User: The target is an acyl carrier protein from Eubacteriales, with this sequence: MLACSNVILNNKEVRISIFNGGITNMDKKEILKMILDNLEIEDDLGFDAELDKLEQWDSMAVIAFIAFADDKFNKSISVSNIKSCRTIGDLVDLLL

My starting binder is this nanobody: QVQLVESGGGLVQAGGSLRLSCAASGITYEIALSAWYRQDPGKQRALVARIFSDNRPHYDDSVKGRFTISRDNAKNTVHLQMNSLKPEDTAVYYCNALFFDTLEEYWGQGTQVTVSS

Predicted complex (target, then binder):
């Protein structure tokens, strides 16, 4: 699905092209940084980073992520949603 | 074996109140969070409220200011105080708990709440 849409930022109209029906990488990159901050990861990890290879991704981190989604995004994420995630990019997608 | 049993559901007129309770038995590890979900016919269960082990609550926007979730650690129970009930609150309500160690979820059998106009 192809779409082109206008987005208003700071009371100014900005045209952003969305290709392949996807969401712009600008929003995803911001969410990625917020997730890395929540996990206290200082490395510049990309969307493809695998969760099962992150020492920081333990059961406490999962609980903290659920609370983070509630508090910052008003998103009600279940543990089963998280268990289906393989990468940080998958976590970003839960918050969109 | 862990068991969650809901109680307190029933029929109530709009504007009224109900207090749902969820009693947990067979608990061997610490519960990380407890929650109440609702299910409408033909739909997936949706979160109504949850409470973390530090007593931090979170509510769906539709119930904020009307519902209050709380824990009674001495009795291993979780409550949902439902005030100012509306016909759209009619649903089956389910208790849910998640353990710290294994991240295992447990569910109760459900209790019917019906709000008549």
């Amino acid at each position: 699905m192809l779409a082109c849409s206008n987005v208003i930022l700071n009371n100014k109209e900005v045209r952003i092209s969305i290709f392949n029906g996807g969401i712009t990488n600008m929003d995803k990159k911001e969410i990625l940084k917020m997730i890395l901050d929540n996990l206290e990861i200082e490395d510049d990890l990309g969307f493809d980073a695998e969760l099962d290879k992150l020492e920081q991704w333990d059961s406490m981190a999962v609980i903290a992520f659920i609370a983070f989604a509630d508090d910052k995004f008003n998103k009600s994420i279940s543990v089963s949603n998280i268990k289906s995630c393989r990468t940080i990019g998958d976590l970003v997608d839960l918050l969109l | 074996q862990v068991q969650l049993v809901e109680s307190g559901g029933g029929l109530v007129q709009a504007g009224g109140s109900l207090r749902l309770s969820c009693a947990a038995s067979g608990i061997t590890y610490e519960i990380a969070l407890s929650a109440w979900y609702r299910q409408d016919p033909g739909k997936q269960r949706a979160l109504v409220a949850r409470i973390f082990s530090d007593n931090r609550p979170h509510y769906d926007d539709s119930v904020k200011g009307r519902f209050t979730i709380s824990r009674d650690n001495a009795k291993n129970t979780v409550h949902l105080q439902m005030n100012s009930l509306k016909p759209e609150d009619t649903a089956v309500y389910y208790c849910n708990a998640l353990f710290f160690d294994t991240l295992e979820e447990y569910w109760g059998q459900g209790t019917q709440v019906t709000v008549s106009s």

What site does it cover?

Model: A mostly helical one, where the target's hydrophobic M60, V62, I63, I66, A67 and V79 lie alongside charged D70 and K83 and a loop including N74, S76 and I77. Numbering is sequential along each chain, not an antibody scheme. All structures and binding outcomes here are predictions, with no experiments behind them.

User: So if I introduce Y29->L + L33->F + D54->N + E104->D, does binding go down?

Model: Yes, predicted binding drops sharply. Of these residues, only L33 has a steady target contact, with I66. Phenylalanine might fit poorly there, but the candidate has no reliable pose to show the cause.

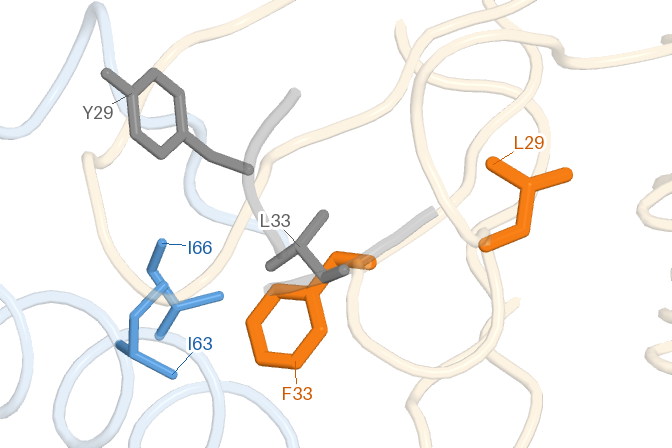
L33->F and Y29->L with target I63 and I66, showing old side chains in gray, new ones in orange and target residues in blue. Here and below, any dashes link polar atoms that lie close in one sampled model; the text counts only contacts that most of the models share.

User: Does the L98->V + F100->L variant bind more tightly than the baseline does?

Model: Yes, it is predicted to bind more tightly, and it becomes the baseline. In CDR3, V98 keeps the contact with target V79, and L100 keeps target M60. Both leave target I63, while L100 gains a backbone hydrogen bond to target S59. Smaller hydrophobic side chains may let the loop settle better, though neither substitution is tested alone.

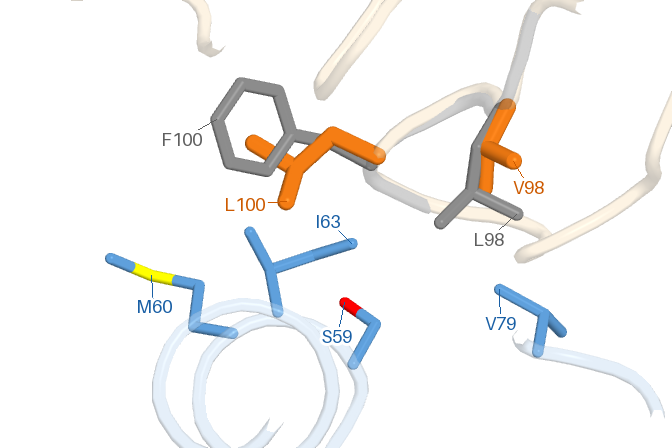
F100->L and L98->V with target S59, M60, I63 and V79, the old binder laid onto the new pose.

User: Could R50->F + F52->V cost the binder some of its grip?

Model: Yes, the modelled grip loosens greatly. In CDR2, R50 forms a salt bridge with target D70 and a hydrogen bond to the target's I77 backbone. F50 rests against target I66, A67 and D70 but can make neither bond. F52 covers target I63, I66 and A67, whereas V52 reaches only I63. New hydrogen bonds from binder H58 and E105 apparently cannot compensate.

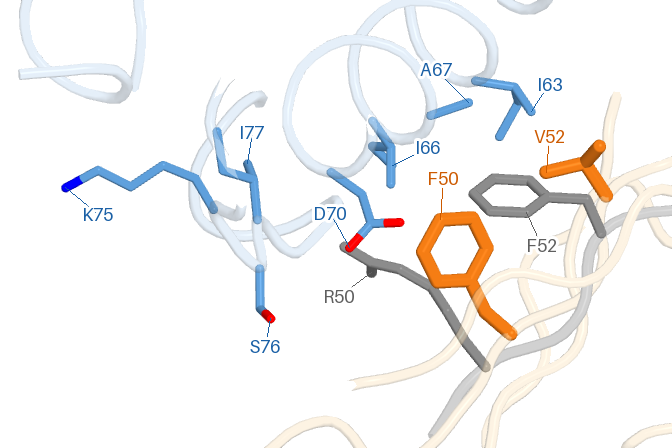
R50->F and F52->V with target I63, I66, A67, D70 and I77.

User: If I introduce L103->T + E105->L, does binding go down?

Model: Yes, computed binding falls steeply, with no dependable pose. L103 nestles against target S59, V62 and I63 and makes a backbone hydrogen bond to K83, while E105 touches target V79. Shorter, polar threonine may cover that patch poorly.

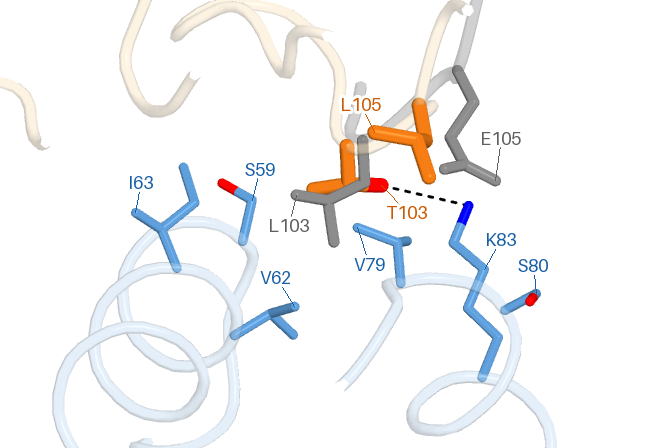
L103->T and E105->L with target V62, I63, V79 and K83.

User: Does L33->F + H58->D + L100->Y + L103->P bind more tightly than the baseline?

Model: No, far less tightly in the prediction, and its placement is uncertain. Binder H58 lies against target D70, so aspartate could bring charge repulsion. The replaced leucines meet target I66, M60 and V62, among others, and proline could also distort CDR3.

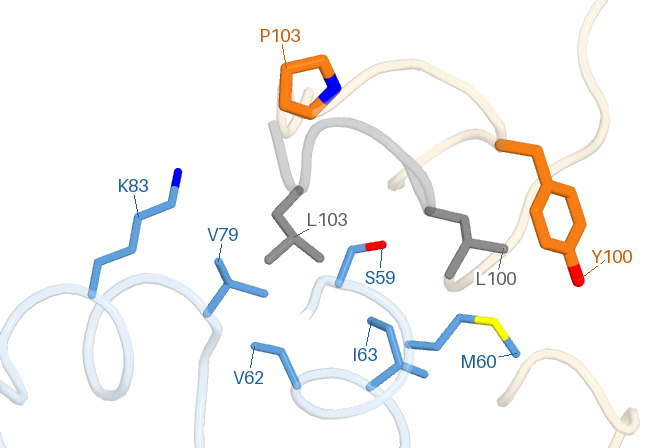
L103->P and L100->Y laid onto the baseline pose, with target S59, M60, V62 and I63.

User: Could F52->L + D101->Y weaken the grip?

Model: Yes, the predicted grip loosens. L52 retains target A67 but loses I63 and I66, although binder R50 now touches I66. Binder position 101 only grazes target S59 either way, so losing the broad ring at 52 seems the likelier cause.

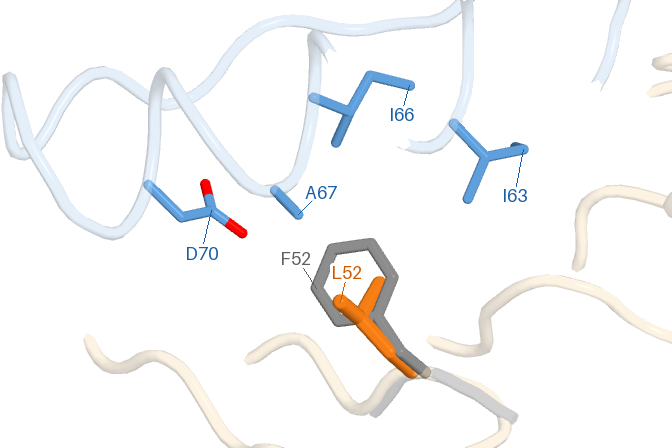
F52->L with target I63, I66, A67 and D70.

User: With R50->K + V98->S + L100->G + E105->P, does binding go down?

Model: Yes, it is expected to drop heavily, and no clear pose emerges. Lysine keeps the charge but may not span target D70 and I77 as arginine does. The other substitutions replace side chains that cover target M60 and V79.

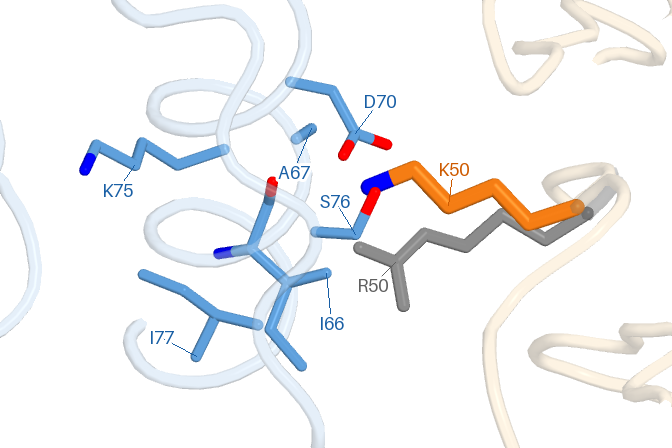
R50->K laid onto the baseline pose, with target D70 and I77.

User: Does R50->F + F52->T + D101->Y + L103->P bind more tightly than the baseline?

Model: No, predicted binding is far weaker. The candidate gives up the charge facing target D70, the ring over target I63 and I66, and the leucine beside target V62. Any of these could matter, and its new contacts are unresolved.

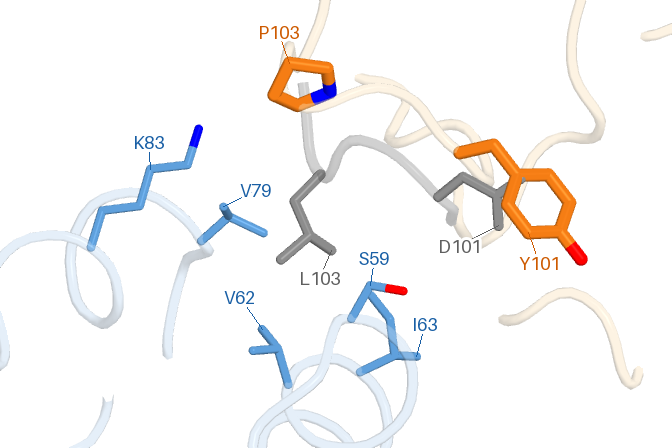
L103->P and D101->Y laid onto the baseline pose, with target S59, V62, I63 and K83.

User: Could H58->N + D101->L cost some grip?

Model: Yes, the computed grip loosens a great deal. The local contacts do not explain it: N58 stays against target D70 and adds a hydrogen bond, while position 101 still skims target S59. Losses elsewhere may matter, since binder L47 leaves target S76, binder R56 loses a salt bridge with target D71, and binder D61 loses its hydrogen bond to target N74.

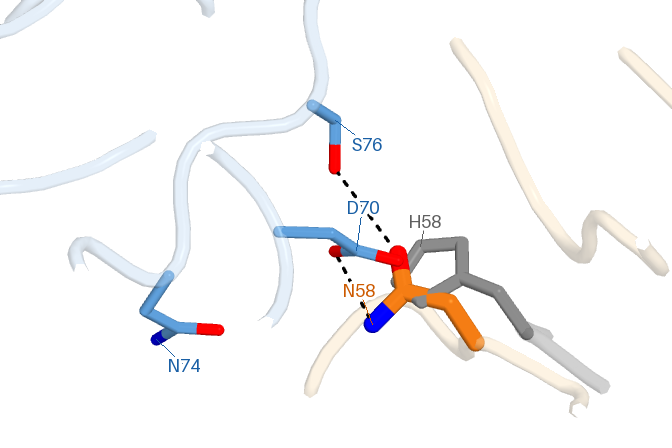
H58->N with target D70, N74 and S76.

User: So if I introduce R50->L + L103->F, does binding go down?

Model: Yes, modelled binding drops sharply. F103 keeps leucine's contacts and adds packing against target V79 and K83. L50, however, trades the bonds to target D70 and I77 for contact with I66 and A67, and the pose shifts. Extra hydrophobic contact seems a poor substitute for those bonds.

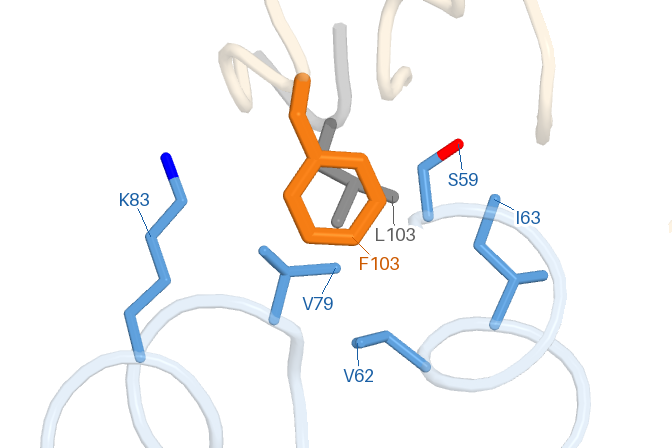
L103->F with target S59, V62, I63, V79 and K83.

User: Does F52->N + H58->Y + V98->F + L100->F bind more tightly than the baseline?

Model: No, it is predicted to bind much less tightly, without a trustworthy pose. Asparagine removes the ring covering target I63, I66 and A67, while larger rings might crowd the contacts with target D70, V79 and M60.

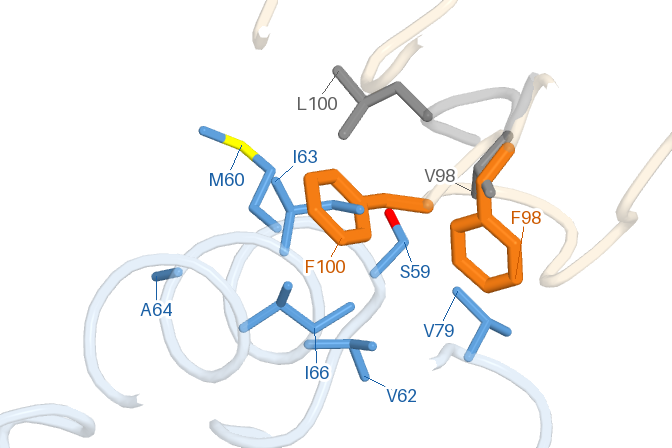
L100->F and V98->F laid onto the baseline pose, with target M60, I63 and V79.

User: Could F52->Y + V98->A + L100->K + L103->D loosen the grip?

Model: Yes, the predicted grip is far looser. Y52 gains a hydrogen bond to target D70 but loses I63 and I66. D103 gains a salt bridge with target K83 but loses V62 and I63. A98 hardly reaches target V79, and K100 keeps target M60 without the bond to S59. The polar gains apparently cannot repay the lost hydrophobic cover.

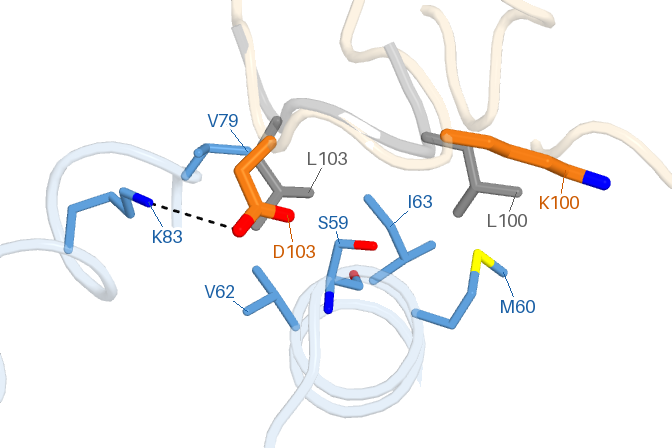
L103->D and L100->K with target S59, M60, V62, I63 and K83.

User: If I introduce L33->Y + N55->G + P57->L + D101->E, does binding go down?

Model: No, predicted binding goes up, and all four substitutions join the baseline. In CDR1, Y33 keeps leucine's contact with target I66 and extends to I63. Binder positions 55 and 57 have no lasting target contact before or after, and 101 still just brushes target S59. Tyrosine's wider coverage is a plausible explanation, but no candidate isolates it.

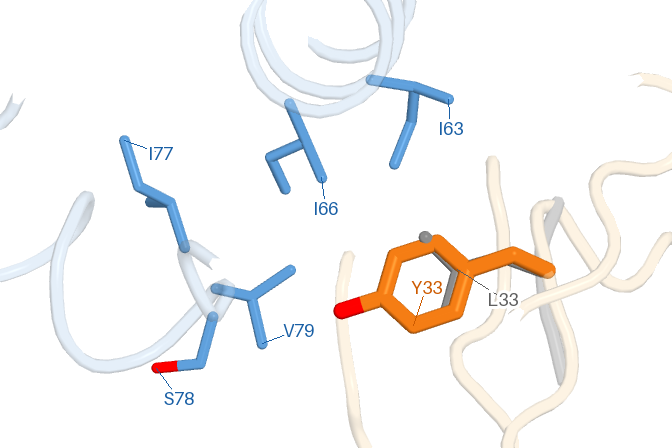
L33->Y with target I63, I66 and V79.

User: Does A32->L + F52->L + L100->P + L103->I bind more tightly than this baseline?

Model: No, computed binding is much weaker, with no settled pose. Leucine may be too bulky where A32 meets target I63, and F52's ring is gone again. Proline and isoleucine could also disturb CDR3's fit against target S59, M60 and V62.

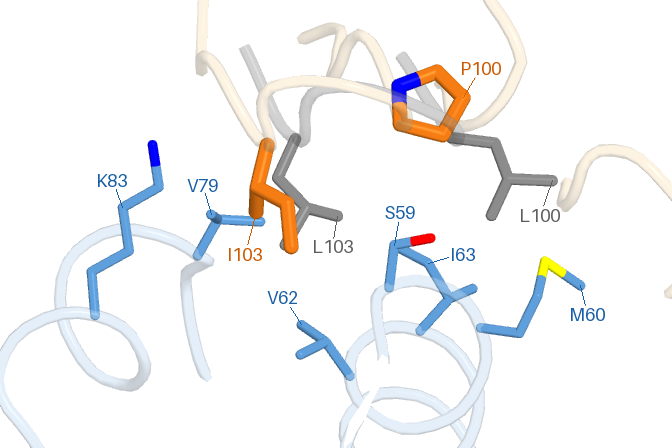
L103->I and L100->P with target S59, M60, V62 and I63.

User: Could R50->G + Y59->L + E101->K + L103->E cost some grip?

Model: Yes, the modelled grip weakens greatly. G50 loses the bonds to target D70 and I77. E103 bonds with target S59 and K83 but leaves V62 and I63, while binder L59 and K101 make no steady contact. The pose shifts, and F52 loses target I66. Again, a salt bridge to K83 seems insufficient compensation.

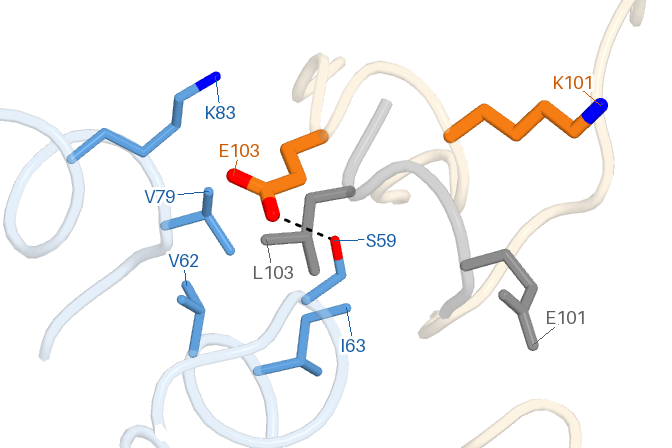
L103->E and E101->K with target S59, V62, I63 and K83.

User: With R50->E + Y59->I + V98->L + L103->I, does binding go down?

Model: Yes, a large drop is predicted, and the binder cannot be placed reliably. E50 would probably repel target D70, arginine's former partner. The CDR3 substitutions also reshape side chains facing target V79, V62 and I63.

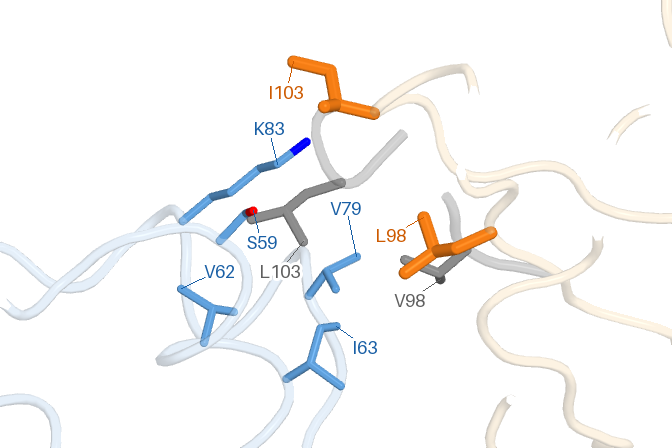
L103->I and V98->L laid onto the baseline pose, with target V62, I63 and V79.

User: Does R50->H + H58->L + L103->F + E105->Y bind more tightly than the baseline?

Model: No, far less tightly by prediction, with its new contacts unclear. Histidine, shorter and mostly neutral, is unlikely to preserve R50's salt bridge. Binder H58's contacts with target D70 and N74 are also at risk, and the new CDR3 rings might crowd target V79.

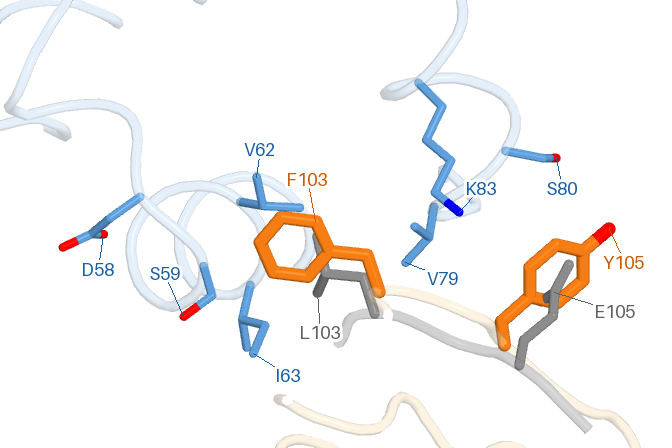
L103->F and E105->Y with target V62, I63, V79 and K83.

User: Could F52->N + E105->D cost the binder some grip?

Model: Yes, the expected grip is much looser. N52 hydrogen-bonds to target D70 but leaves I63 and I66, and shorter D105 scarcely reaches target V79. Despite new hydrogen bonds from binder Y33 and S53, R50 loses its salt bridge and L100 its bond to target S59, suggesting that the disruption spreads.

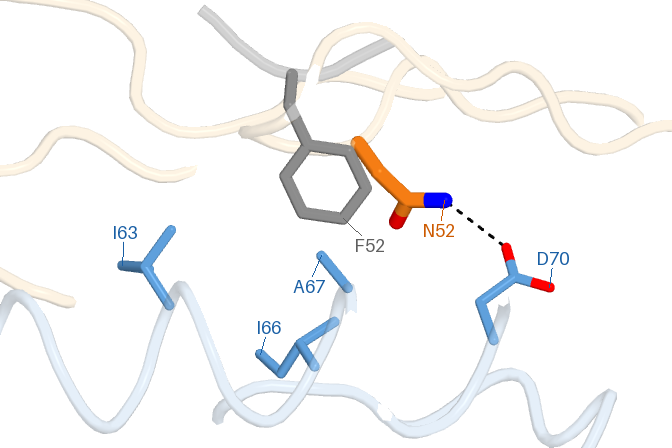
F52->N with target I63, I66, A67 and D70.

User: So if I introduce A32->T + R50->K, does binding go down?

Model: Yes, predicted binding falls steeply, leaving no convincing pose. Lysine lacks arginine's broad, branched tip for bonding to both target D70 and I77, so charge alone may not suffice. Threonine beside target I63 could also be responsible.

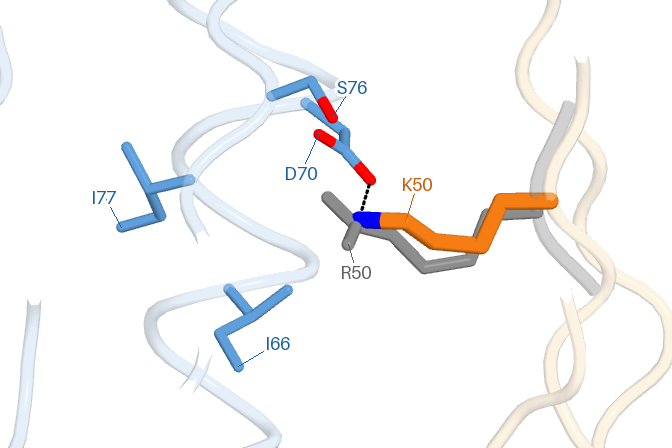
R50->K with target I66, D70, S76 and I77.

User: Which design comes out best overall?

Model: The one carrying L33->Y + N55->G + P57->L + L98->V + F100->L + D101->E. It is predicted to bind far better than the starting nanobody, with a confidently modelled interface.

Its sequence is: QVQLVESGGGLVQAGGSLRLSCAASGITYEIAYSAWYRQDPGKQRALVARIFSDGRLHYDDSVKGRFTISRDNAKNTVHLQMNSLKPEDTAVYYCNAVFLETLEEYWGQGTQVTVSS

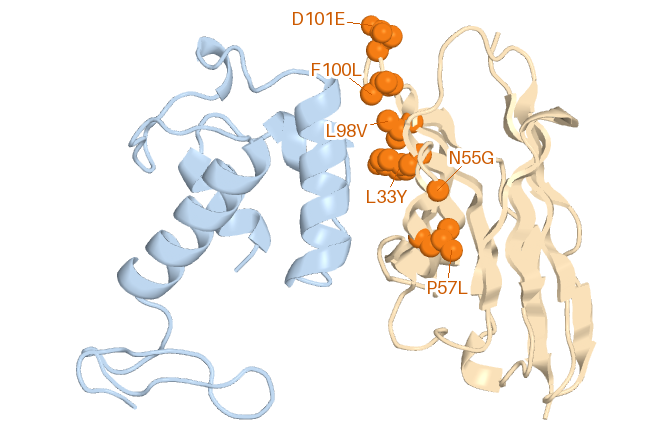
The final complex, with the target pale blue, the binder pale orange and side chains that differ from the start as orange spheres.

User: What does this target want from a binder?

Model: The predictions favor hydrophobic cover over target I63 and I66, supplied by the binder's small A32 and aromatic Y33 and F52. Beside that, they favor R50 linking target D70 to the I77 backbone, with binder H58, L47 and D61 meeting target D70, S76 and N74. In CDR3 they favor moderately sized hydrophobic side chains: V98 on target V79, which E105 also touches, L100 on target M60, and L103 on target V62 and I63. The leucines also make backbone hydrogen bonds to target S59 and K83.

Because every candidate combines substitutions, these preferences are inferences. The predictions argue against replacing R50, F52 or L103, putting proline in CDR3, or trading hydrophobic cover for new polar bonds to target D70 or K83.